# Mutating an antibody Fv against a ParB N-terminal domain-containing protein

The starting design was an antibody Fv modelled against a ParB N-terminal domain-containing protein from Vibrio parahaemolyticus. All structures and effects described here were predicted by computation, and none was measured in the laboratory.

Target: MMKHYTLEQIDPRQLVLDERFQSRQTQLIGNKADRAASINSRQRQLKNILTSIENGNGIREPIEAYEIYGELYVVSGFHRTEACHVFLKDNPSKVLSVPVKVYRGYTEAEAYLDSLTKNIEHRTRYSLRSV

Starting design: VH: DVQLQESGPSLVKPSQTLSLTCSVTGDLFRRIRASWIRKFPGNRLEYMGYVQNYDVAYYNPSLKSRISITRDTSKNQYYLDLNSVTTEDTATYYCANGALIYWGQGTLVTVSA VL: DIVLTQSPATLSVTPGNSVSLSCRASQSISNRLHWYQQKSHESPRLLIKYASTRESGIPSRFRGRGRGTRFRLSINSVETEDFGMYFCQQSKTAPRTFGGGTKLEIK

The predicted pose of the binder on its target:
């Protein structure tokens, strides 16, 4: 059965990044060269997304988040969210609103399981994409 | 079950830096966003700011030149530093999660010469 | 900043009677209004989130309603443990802000 969500415009400051919902693949890379390459790729993705936001192009693909204990935990769109956070840190007076699929009424375990599925699918589809 | 507890000095002199620690225990989401809130004499509450994953912080603009909120995830601790305090900073200081559901017990800090 | 104005400042009630507390926002905050209770020597306790949704463990005698700029918290058949301060808090626009509070006291 498909999970229910609402599509909302959310201030990214309300979105919580928890590393448990992020892919563990980059955390499990053991050799030095693979760790360095993963870090550099993440930094490049962040810079590309940040440039898009700075140019006014915003975030096109919705971020996905679960409401857990009244907070919105990101399960898809970690790099997009991180870029928004960096932008707002450097521009504290600016208002930014991004599209988010918000899932309510689900458990922490359901959110975690969904995050595993979405992170695998995202890596397969978008491994070479920016924003 | 999230438990938060504030600790630090109860008396600070004007012009000094007020420094407080929030210790968090008992929750699987140990990297939750931590907020600081203060309650002035007369029951006025002010949201001060938060820090979360990747050291992303938000500071209330009324405090932005004086406030720093940081964390040490290895210790499950969050920190508040408020610089250049005056007697107007006398308040009860609370830490809480980002949703403001779990609160510490609060600690009264008096700023006095 | 969004200013939240609570009224009345003090509300005296005999246990068993019902009361209604008001919170008005200086601009629309949709349903992003939350209600807290703070008893003497305690930390704030979340009662109602998103204007009308009770937090887990909150008795059904607490009911919230409203949207936009006008919000109310109702307490049906006030009990002795209900006396204390009540604050509204908005989360629509940063910074989060709180109302000035309503003191609920025994008549």
């Amino acid at each position: 059965m498909m999970k229910h969500y609402t599509l909302e415009q959310i201030d990214p400051r309300q979105l919580v990044l928890d590393e448990r919902f992020q892919s563990r693949q980059t955390q499990l890379i053991g050799n030095k060269a693979d760790r360095a390459a993963s870090i550099n790729s993440r930094q490049r993705q962040l810079k590309n997304i940040l440039t898009s936001i700075e140019n006014g192009n915003g975030i096109r693909e919705p971020i996905e988040a679960y409401e857990i204990y009244g907070e919105l935990y990101v399960v898809s769109g970690f790099h997009r969210t991180e870029a928004c956070h960096v932008f707002l840190k450097d521009n504290p007076s600016k208002v930014l609103s991004v599209p988010v699929k918000v899932y309510r009424g689900y458990t922490e375990a359901e959110a975690y399981l969904d995050s595993l599925t979405k992170n695998i699918e995202h890596r397969t589809r978008y491994s070479l994409r920016s924003v | 079950d999230v438990q938060l507890q504030e600790s630090g000095p109860s008396l600070v002199k004007p012009s000094q830096t007020l420094s407080l620690t929030c210790s968090v225990t008992g929750d699987l989401f140990r990297r939750i966003r931590a907020s600081w809130i203060r309650k002035f004499p007369g029951n006025r509450l002010e949201y001060m700011g938060y820090v979360q994953n990747y050291d992303v912080a938000y500071y209330n603009p009324s405090l932005k030149s004086r406030i720093s909120i940081t964390r040490d995830t290895s210790k499950n601790q969050y920190y508040l530093d408020l610089n250049s305090v005056t007697t107007e900073d006398t308040a009860t200081y609370y830490c809480a999660n980002g949703a403001l559901i779990y609160w510490g017990q609060g600690t009264l800090v008096t700023v006095s010469a | 900043d969004i200013v939240l104005t609570q009224s009345p400042a003090t509300l005296s009630v005999t246990p068993g009677n019902s009361v209604s507390l008001s919170c008005r926002a200086s601009q629309s905050i949709s349903n992003r209004l939350h209600w807290y209770q703070q008893k003497s020597h305690e930390s704030p306790r979340l009662l109602i989130k998103y204007a009308s949704t009770r937090e887990s463990g909150i008795p059904s005698r607490f009911r919230g309603r409203g949207r936009g700029t006008r919000f109310r918290l109702s307490i049906n058949s006030v009990e002795t443990e209900d006396f204390g301060m009540y604050f509204c808090q908005q989360s629509k626009t940063a910074p989060r802000t709180f109302g000035g509070g309503t003191k609920l006291e025994i008549k």

Residues are numbered sequentially along each chain, without a standard antibody scheme. In heavy-chain CDR-H1, Phe29 lay among target Arg20, Phe21, Ile68, Tyr69, Tyr73 and Glu108. CDR-H2 ran past target Arg13, Leu17 and His85, while CDR-H3 hydrogen-bonded to target Glu71. Light-chain Arg32 formed a salt bridge with target Glu8. Each mutant was made from and compared with the template, meaning the best design so far.

## Heavy-chain Phe29 to Leu, Gln52 to Pro and Asn97 to Gln

This mutant scored below the template. It could not be placed reliably, so its contacts were unknown. Leu offers less surface than the well-surrounded Phe29 ring, Pro constrains the backbone, and Gln lengthens a side chain that already reached target Glu71. Any of these could have hurt.

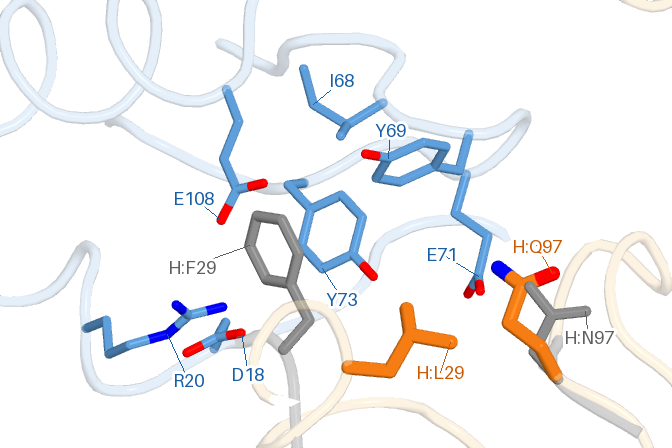
Heavy-chain Phe29 to Leu and Asn97 to Gln, laid onto the earlier pose near target Tyr69, Glu71 and Tyr73, with old side chains gray, new ones orange and target residues blue. Only one of the repeated predictions is pictured each time, with dashes for its possible hydrogen bonds; the text follows the consensus of the predictions, so the two can differ.

## Heavy-chain Tyr54 to His and Gly98 to Ile

Predicted affinity was lower, and the binding mode was uncertain. Tyr54 had rested on target Leu17 and hydrogen-bonded to target Gln22, which the shorter His might not reach. Gly98 had bonded through its backbone to target Glu71, an approach that a branched side chain could obstruct.

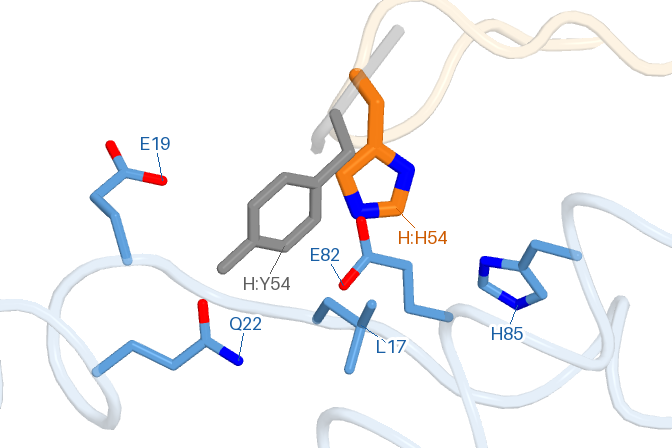
Heavy-chain Tyr54 to His, near target Leu17, Glu19 and Gln22.

## Heavy-chain Leu28 to Ser and Ile101 to Phe, light-chain Ala94 to Met

Predicted affinity was higher, and this mutant became the template. Ser28 gave up a backbone hydrogen bond to target Arg20, and Phe101 leaned on target Gly70 where Ile had met Tyr69. Unlike Ala, Met94 engaged the target, packing against Arg13 and bonding through its backbone to Asp11. Light-chain Tyr50 and Lys92 also gained contacts, so broader light-chain involvement may have helped.

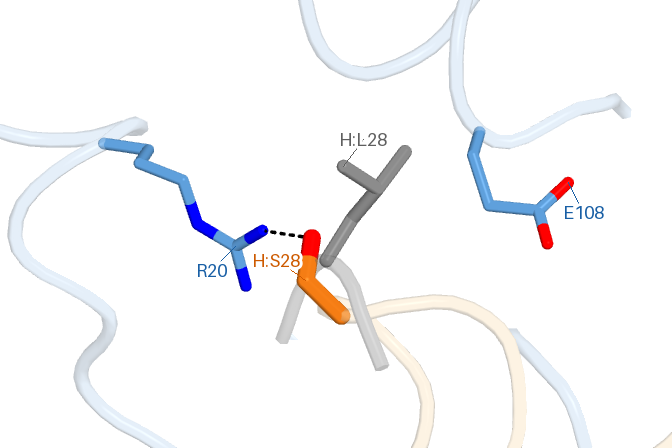
Heavy-chain Leu28 to Ser, near target Arg20 and Glu108.

## Heavy-chain Ser28 to Thr and Gly98 to Thr

The pair scored below the template and gave no dependable pose. Ser28 had no lasting target contact to lose, which made crowding at Gly98, beside target Glu71, the likelier explanation.

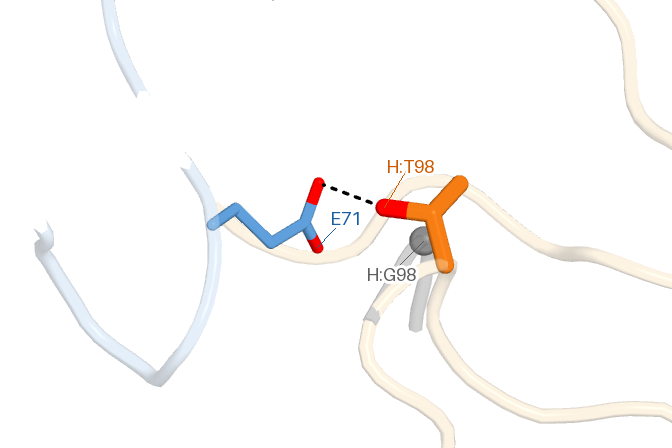
Heavy-chain Gly98 to Thr, beside target Glu71.

## Heavy-chain Tyr54 to Ala and Phe101 to Val, light-chain Tyr50 to Leu

These mutations lowered predicted affinity. Ala54 lost the packing on target Leu17 and Glu19, and Val101 only grazed target Tyr69 and Gly70. Leu50 met target Arg104 but lost the packing and hydrogen bond that Tyr had made with target Glu67. Removing the aromatic rings probably left too little contact surface.

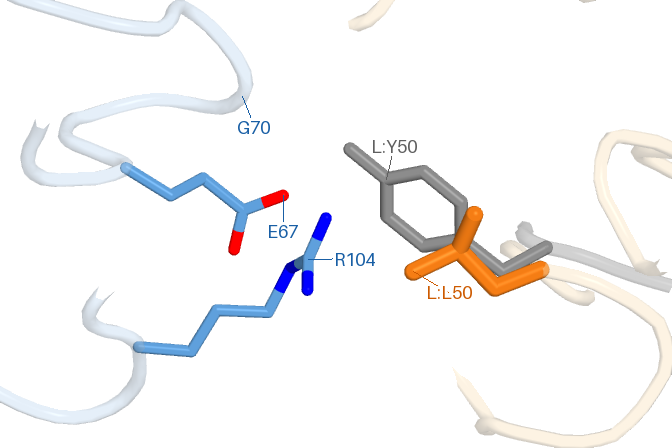
Light-chain Tyr50 to Leu, near target Glu67 and Arg104.

## Heavy-chain Ile32 to Gln and Val56 to Gln, light-chain Ser91 to His

Predicted affinity was essentially unchanged, and the template was retained. Gln32 lost the packing of Ile on target Val16, but Gln56 still lay against target His85, and His91 kept the backbone bond to target Gln14. Elsewhere, added packing on target Tyr69, Glu71 and Tyr73 may have offset lost hydrogen bonds to the target backbone.

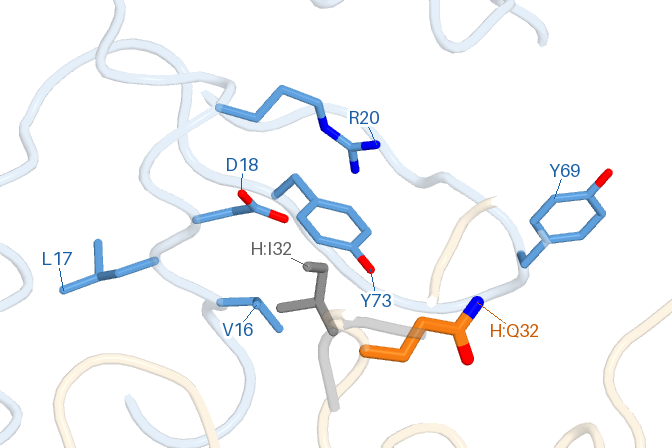
Heavy-chain Ile32 to Gln, near target Val16, Tyr69 and Tyr73.

## Heavy-chain Gly98 to Arg, light-chain Arg32 to Gly

This mutant scored far below the template, with no trustworthy placement. Although Arg98 might seem a natural partner for target Glu71, its bulk may not have fitted where Gly sat. Gly32 also removed the side chain that had formed a salt bridge with target Glu8.

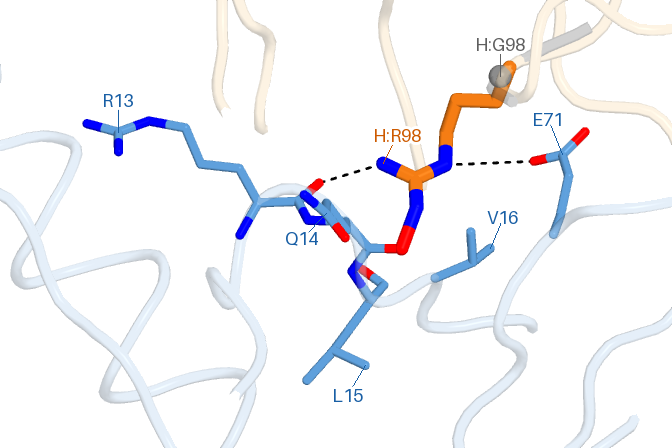
Heavy-chain Gly98 to Arg, near target Gln14, Val16 and Glu71.

## Heavy-chain Arg33 to Trp and Gln52 to Ser

Predicted affinity was much lower, and the pose was unresolved. Arg33 had paired with target Glu71 and bonded to the backbone of target Arg13 and Gln14, while Gln52 had bonded to that of target Leu15 and Leu17. Rigid Trp may have crowded this polar network, and Ser may have been too short to join it.

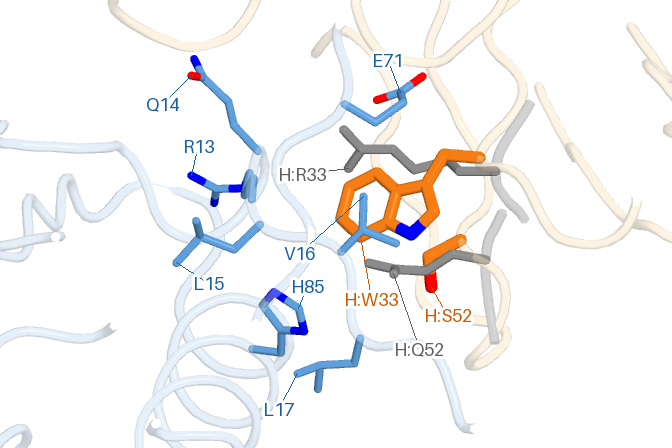
Heavy-chain Arg33 to Trp and Gln52 to Ser, near target Arg13 to Leu17 and Glu71.

## Heavy-chain Asn53 to Asp, light-chain Ser91 to Arg

The mutant scored below the template. Arg91 preserved the backbone bond to target Gln14, but Asp53 lost the bond to the target Leu17 backbone, as did neighbouring heavy-chain Gln52. Asp lacks the amide donor of Asn and brings negative charge near target Asp18 and Glu19, a plausible source of the decline.

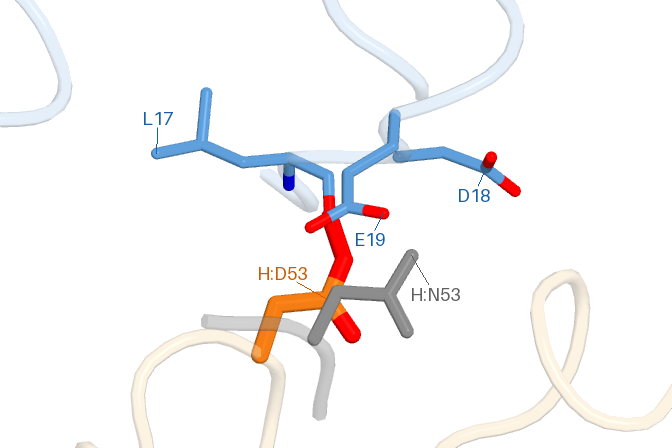
Heavy-chain Asn53 to Asp, beside target Leu17, Asp18 and Glu19.

## Heavy-chain Ser28 to Arg, Tyr54 to Pro and Ala99 to Arg

Predicted affinity fell far below that of the template, and no convincing pose emerged. Ser28 had been free of steady contacts, but Pro54 removed the ring lying on target Leu17 and Glu19. Ala99 had nestled against target Gly70 and bonded to Glu71, where Arg may have been too large.

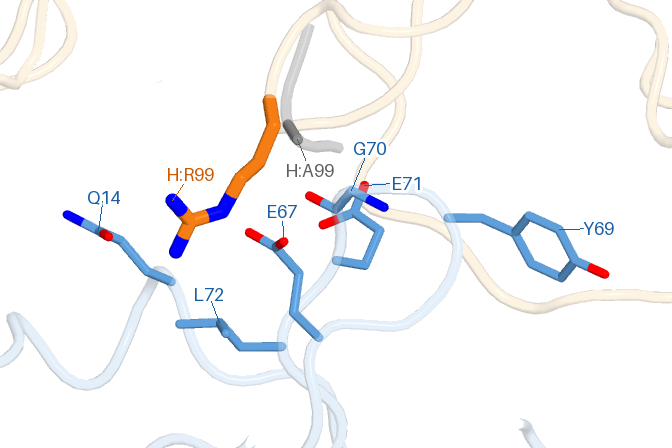
Heavy-chain Ala99 to Arg, near target Glu67, Gly70 and Glu71.

## Heavy-chain Tyr58 to Met, Gly98 to Ser and Phe101 to Leu

This combination scored below the template, and its position on the target was doubtful. It removed the rings resting on target Arg13 and Gly70. Even Ser may have been too large at position 98, although the accompanying mutations prevented a firm conclusion.

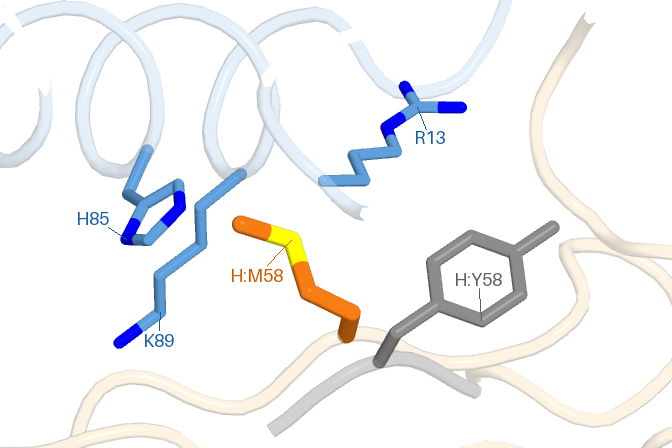
Heavy-chain Tyr58 to Met, near target Arg13, His85 and Lys89.

## Heavy-chain Arg33 to Gln, light-chain Thr93 to Arg

Predicted affinity was much higher, making this the new template. Gln33 exchanged the salt bridge to target Glu71 for a hydrogen bond and packing, and dropped the bonds to target Arg13 and Gln14. Arg93 packed on target Val95, which Thr had only brushed, and light-chain Met94 gained packing on target Gln14. A snugger fit may have outweighed the lost polar contacts, but these changes did not clearly explain so large a gain.

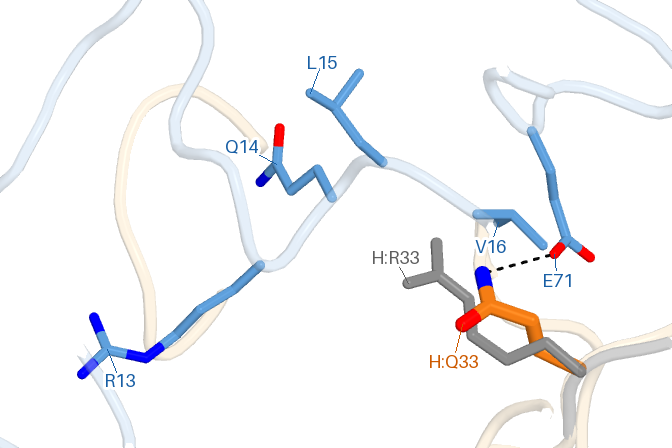
Heavy-chain Arg33 to Gln, near target Gln14, Val16 and Glu71.

## Heavy-chain Arg30 to Ala, light-chain Arg32 to Lys

This mutant scored above the template and replaced it. Ala30 packed on target Tyr69, whereas Arg had made no stable contact. Light-chain Arg32 had by now drifted to glancing contact, and Lys restored the salt bridge with target Glu8, despite lying near positive target Arg104. Heavy-chain Ser28 and Phe29 also gained hydrogen bonds to target Arg20 and Tyr73, respectively, suggesting a better-seated CDR-H1.

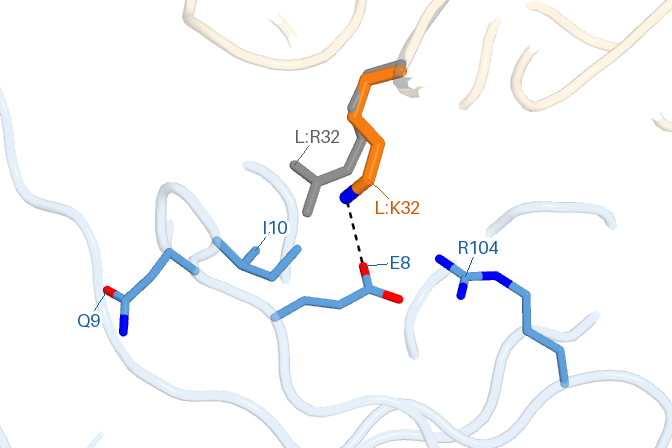
Light-chain Arg32 to Lys, near target Glu8 and Arg104.

## Heavy-chain Phe29 to Gln, light-chain Ser91 to Asn

Lower predicted affinity followed. Asn91 maintained the backbone bond to target Gln14, but Gln29 lost all the packing of Phe and made only a backbone bond to target Arg20. A polar amide was probably a poor substitute for a ring in this largely aromatic pocket.

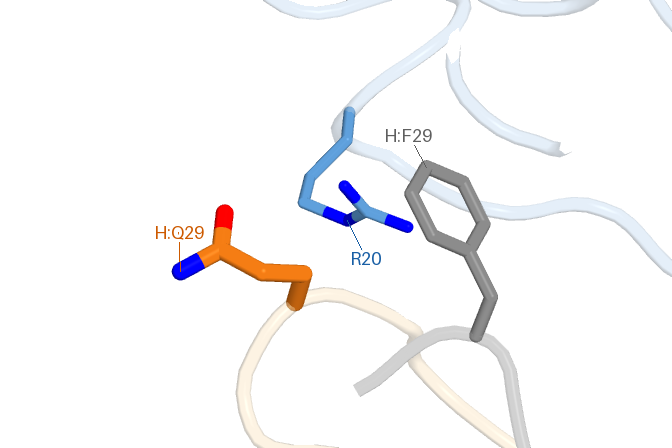
Heavy-chain Phe29 to Gln near target Arg20, with the old binder laid onto the new pose.

## Heavy-chain Phe29 to Asn, Gln33 to His and Tyr50 to Gln

The mutant scored far below the template. Asn29 likewise abandoned the pocket, and Gln50 kept its bond to the target Arg13 backbone but lost the packing of Tyr. His33 still bonded to target Glu71 and added packing on target Val16 and Tyr73, so the missing aromatic contacts were the likelier cause.

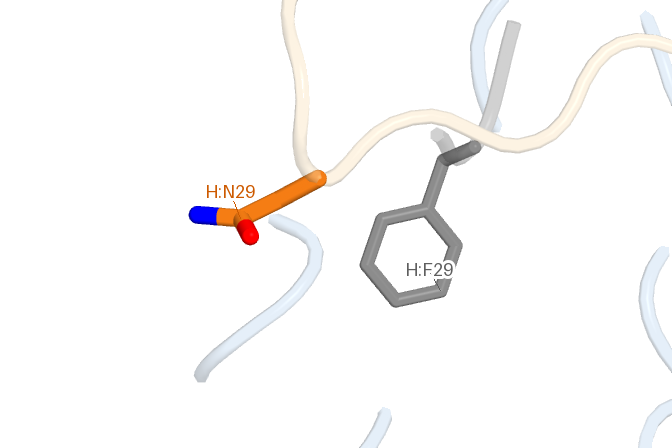
Heavy-chain Phe29 to Asn, with the old binder laid onto the new pose and no target residue close enough to draw.

## Heavy-chain Ile32 to Asn, Tyr54 to Gly and Phe101 to Leu

Predicted affinity was far lower. Asn32 traded packing on target Val16, Glu71 and Tyr73 for hydrogen bonds to Asp18 and Tyr73. Gly54 lost the contacts with target Leu17, Glu19 and Phe78, and Leu101 shifted from target Gly70 to Tyr69. The new polar bonds apparently could not compensate for the lost packing.

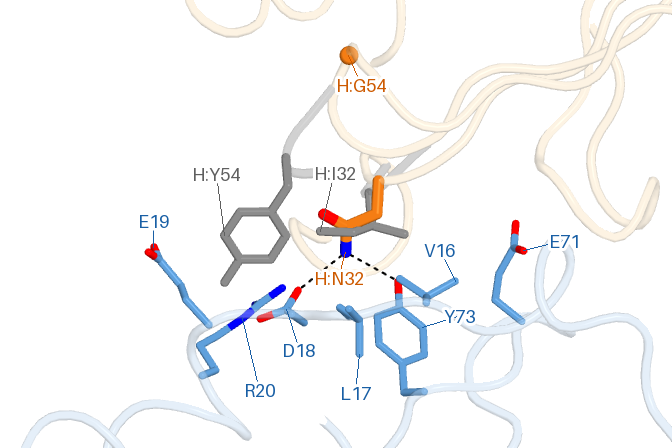
Heavy-chain Ile32 to Asn and Tyr54 to Gly, near target Val16, Leu17, Asp18 and Tyr73.

## The final design and what the target wants

The best design carried heavy-chain Ser28, Ala30, Gln33 and Phe101, with light-chain Lys32, Arg93 and Met94. It scored far above the starting design, and its interface was predicted with confidence.

Final design: VH: DVQLQESGPSLVKPSQTLSLTCSVTGDSFARIQASWIRKFPGNRLEYMGYVQNYDVAYYNPSLKSRISITRDTSKNQYYLDLNSVTTEDTATYYCANGALFYWGQGTLVTVSA VL: DIVLTQSPATLSVTPGNSVSLSCRASQSISNKLHWYQQKSHESPRLLIKYASTRESGIPSRFRGRGRGTRFRLSINSVETEDFGMYFCQQSKRMPRTFGGGTKLEIK

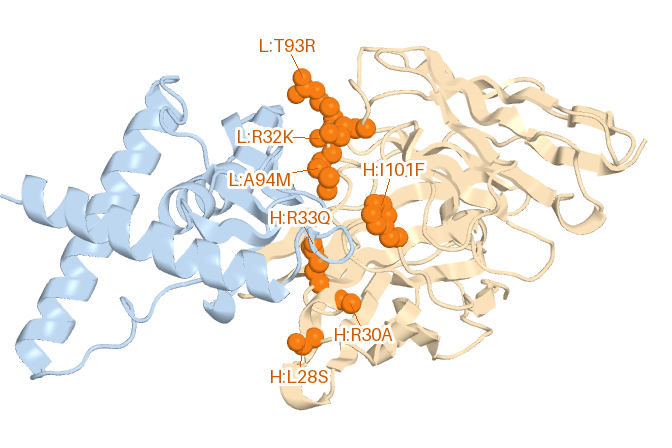
The final complex, with the target pale blue, the binder pale orange and side chains that differ from the start as orange spheres.

Because mutations always came in groups, preferences at single positions were inferred. The predictions favored aromatic rings at heavy-chain 29, in the pocket around target Phe21, Tyr69 and Tyr73; at 54, against target Leu17 and Phe78; at 50 and 58, against target Arg13; and at 101, over target Gly70. Around target Glu71, they favored heavy-chain Gln33 and Asn97 as neutral hydrogen-bond donors, with small Gly98 and Ala99 letting the backbone approach. Heavy-chain Gln52 and Asn53 supplied amides for the target backbone at Leu15 and Leu17.

In the light chain, the predictions favored Lys32 opposite target Glu8, Tyr50 on target Glu67, and long side chains at 93 and 94 reaching target Val95, Arg13 and Gln14. They disfavored shrinking the interface aromatics, adding any of the tested side chains at heavy-chain 98, placing bulk at heavy-chain 99, and putting an acid beside target Asp18 and Glu19.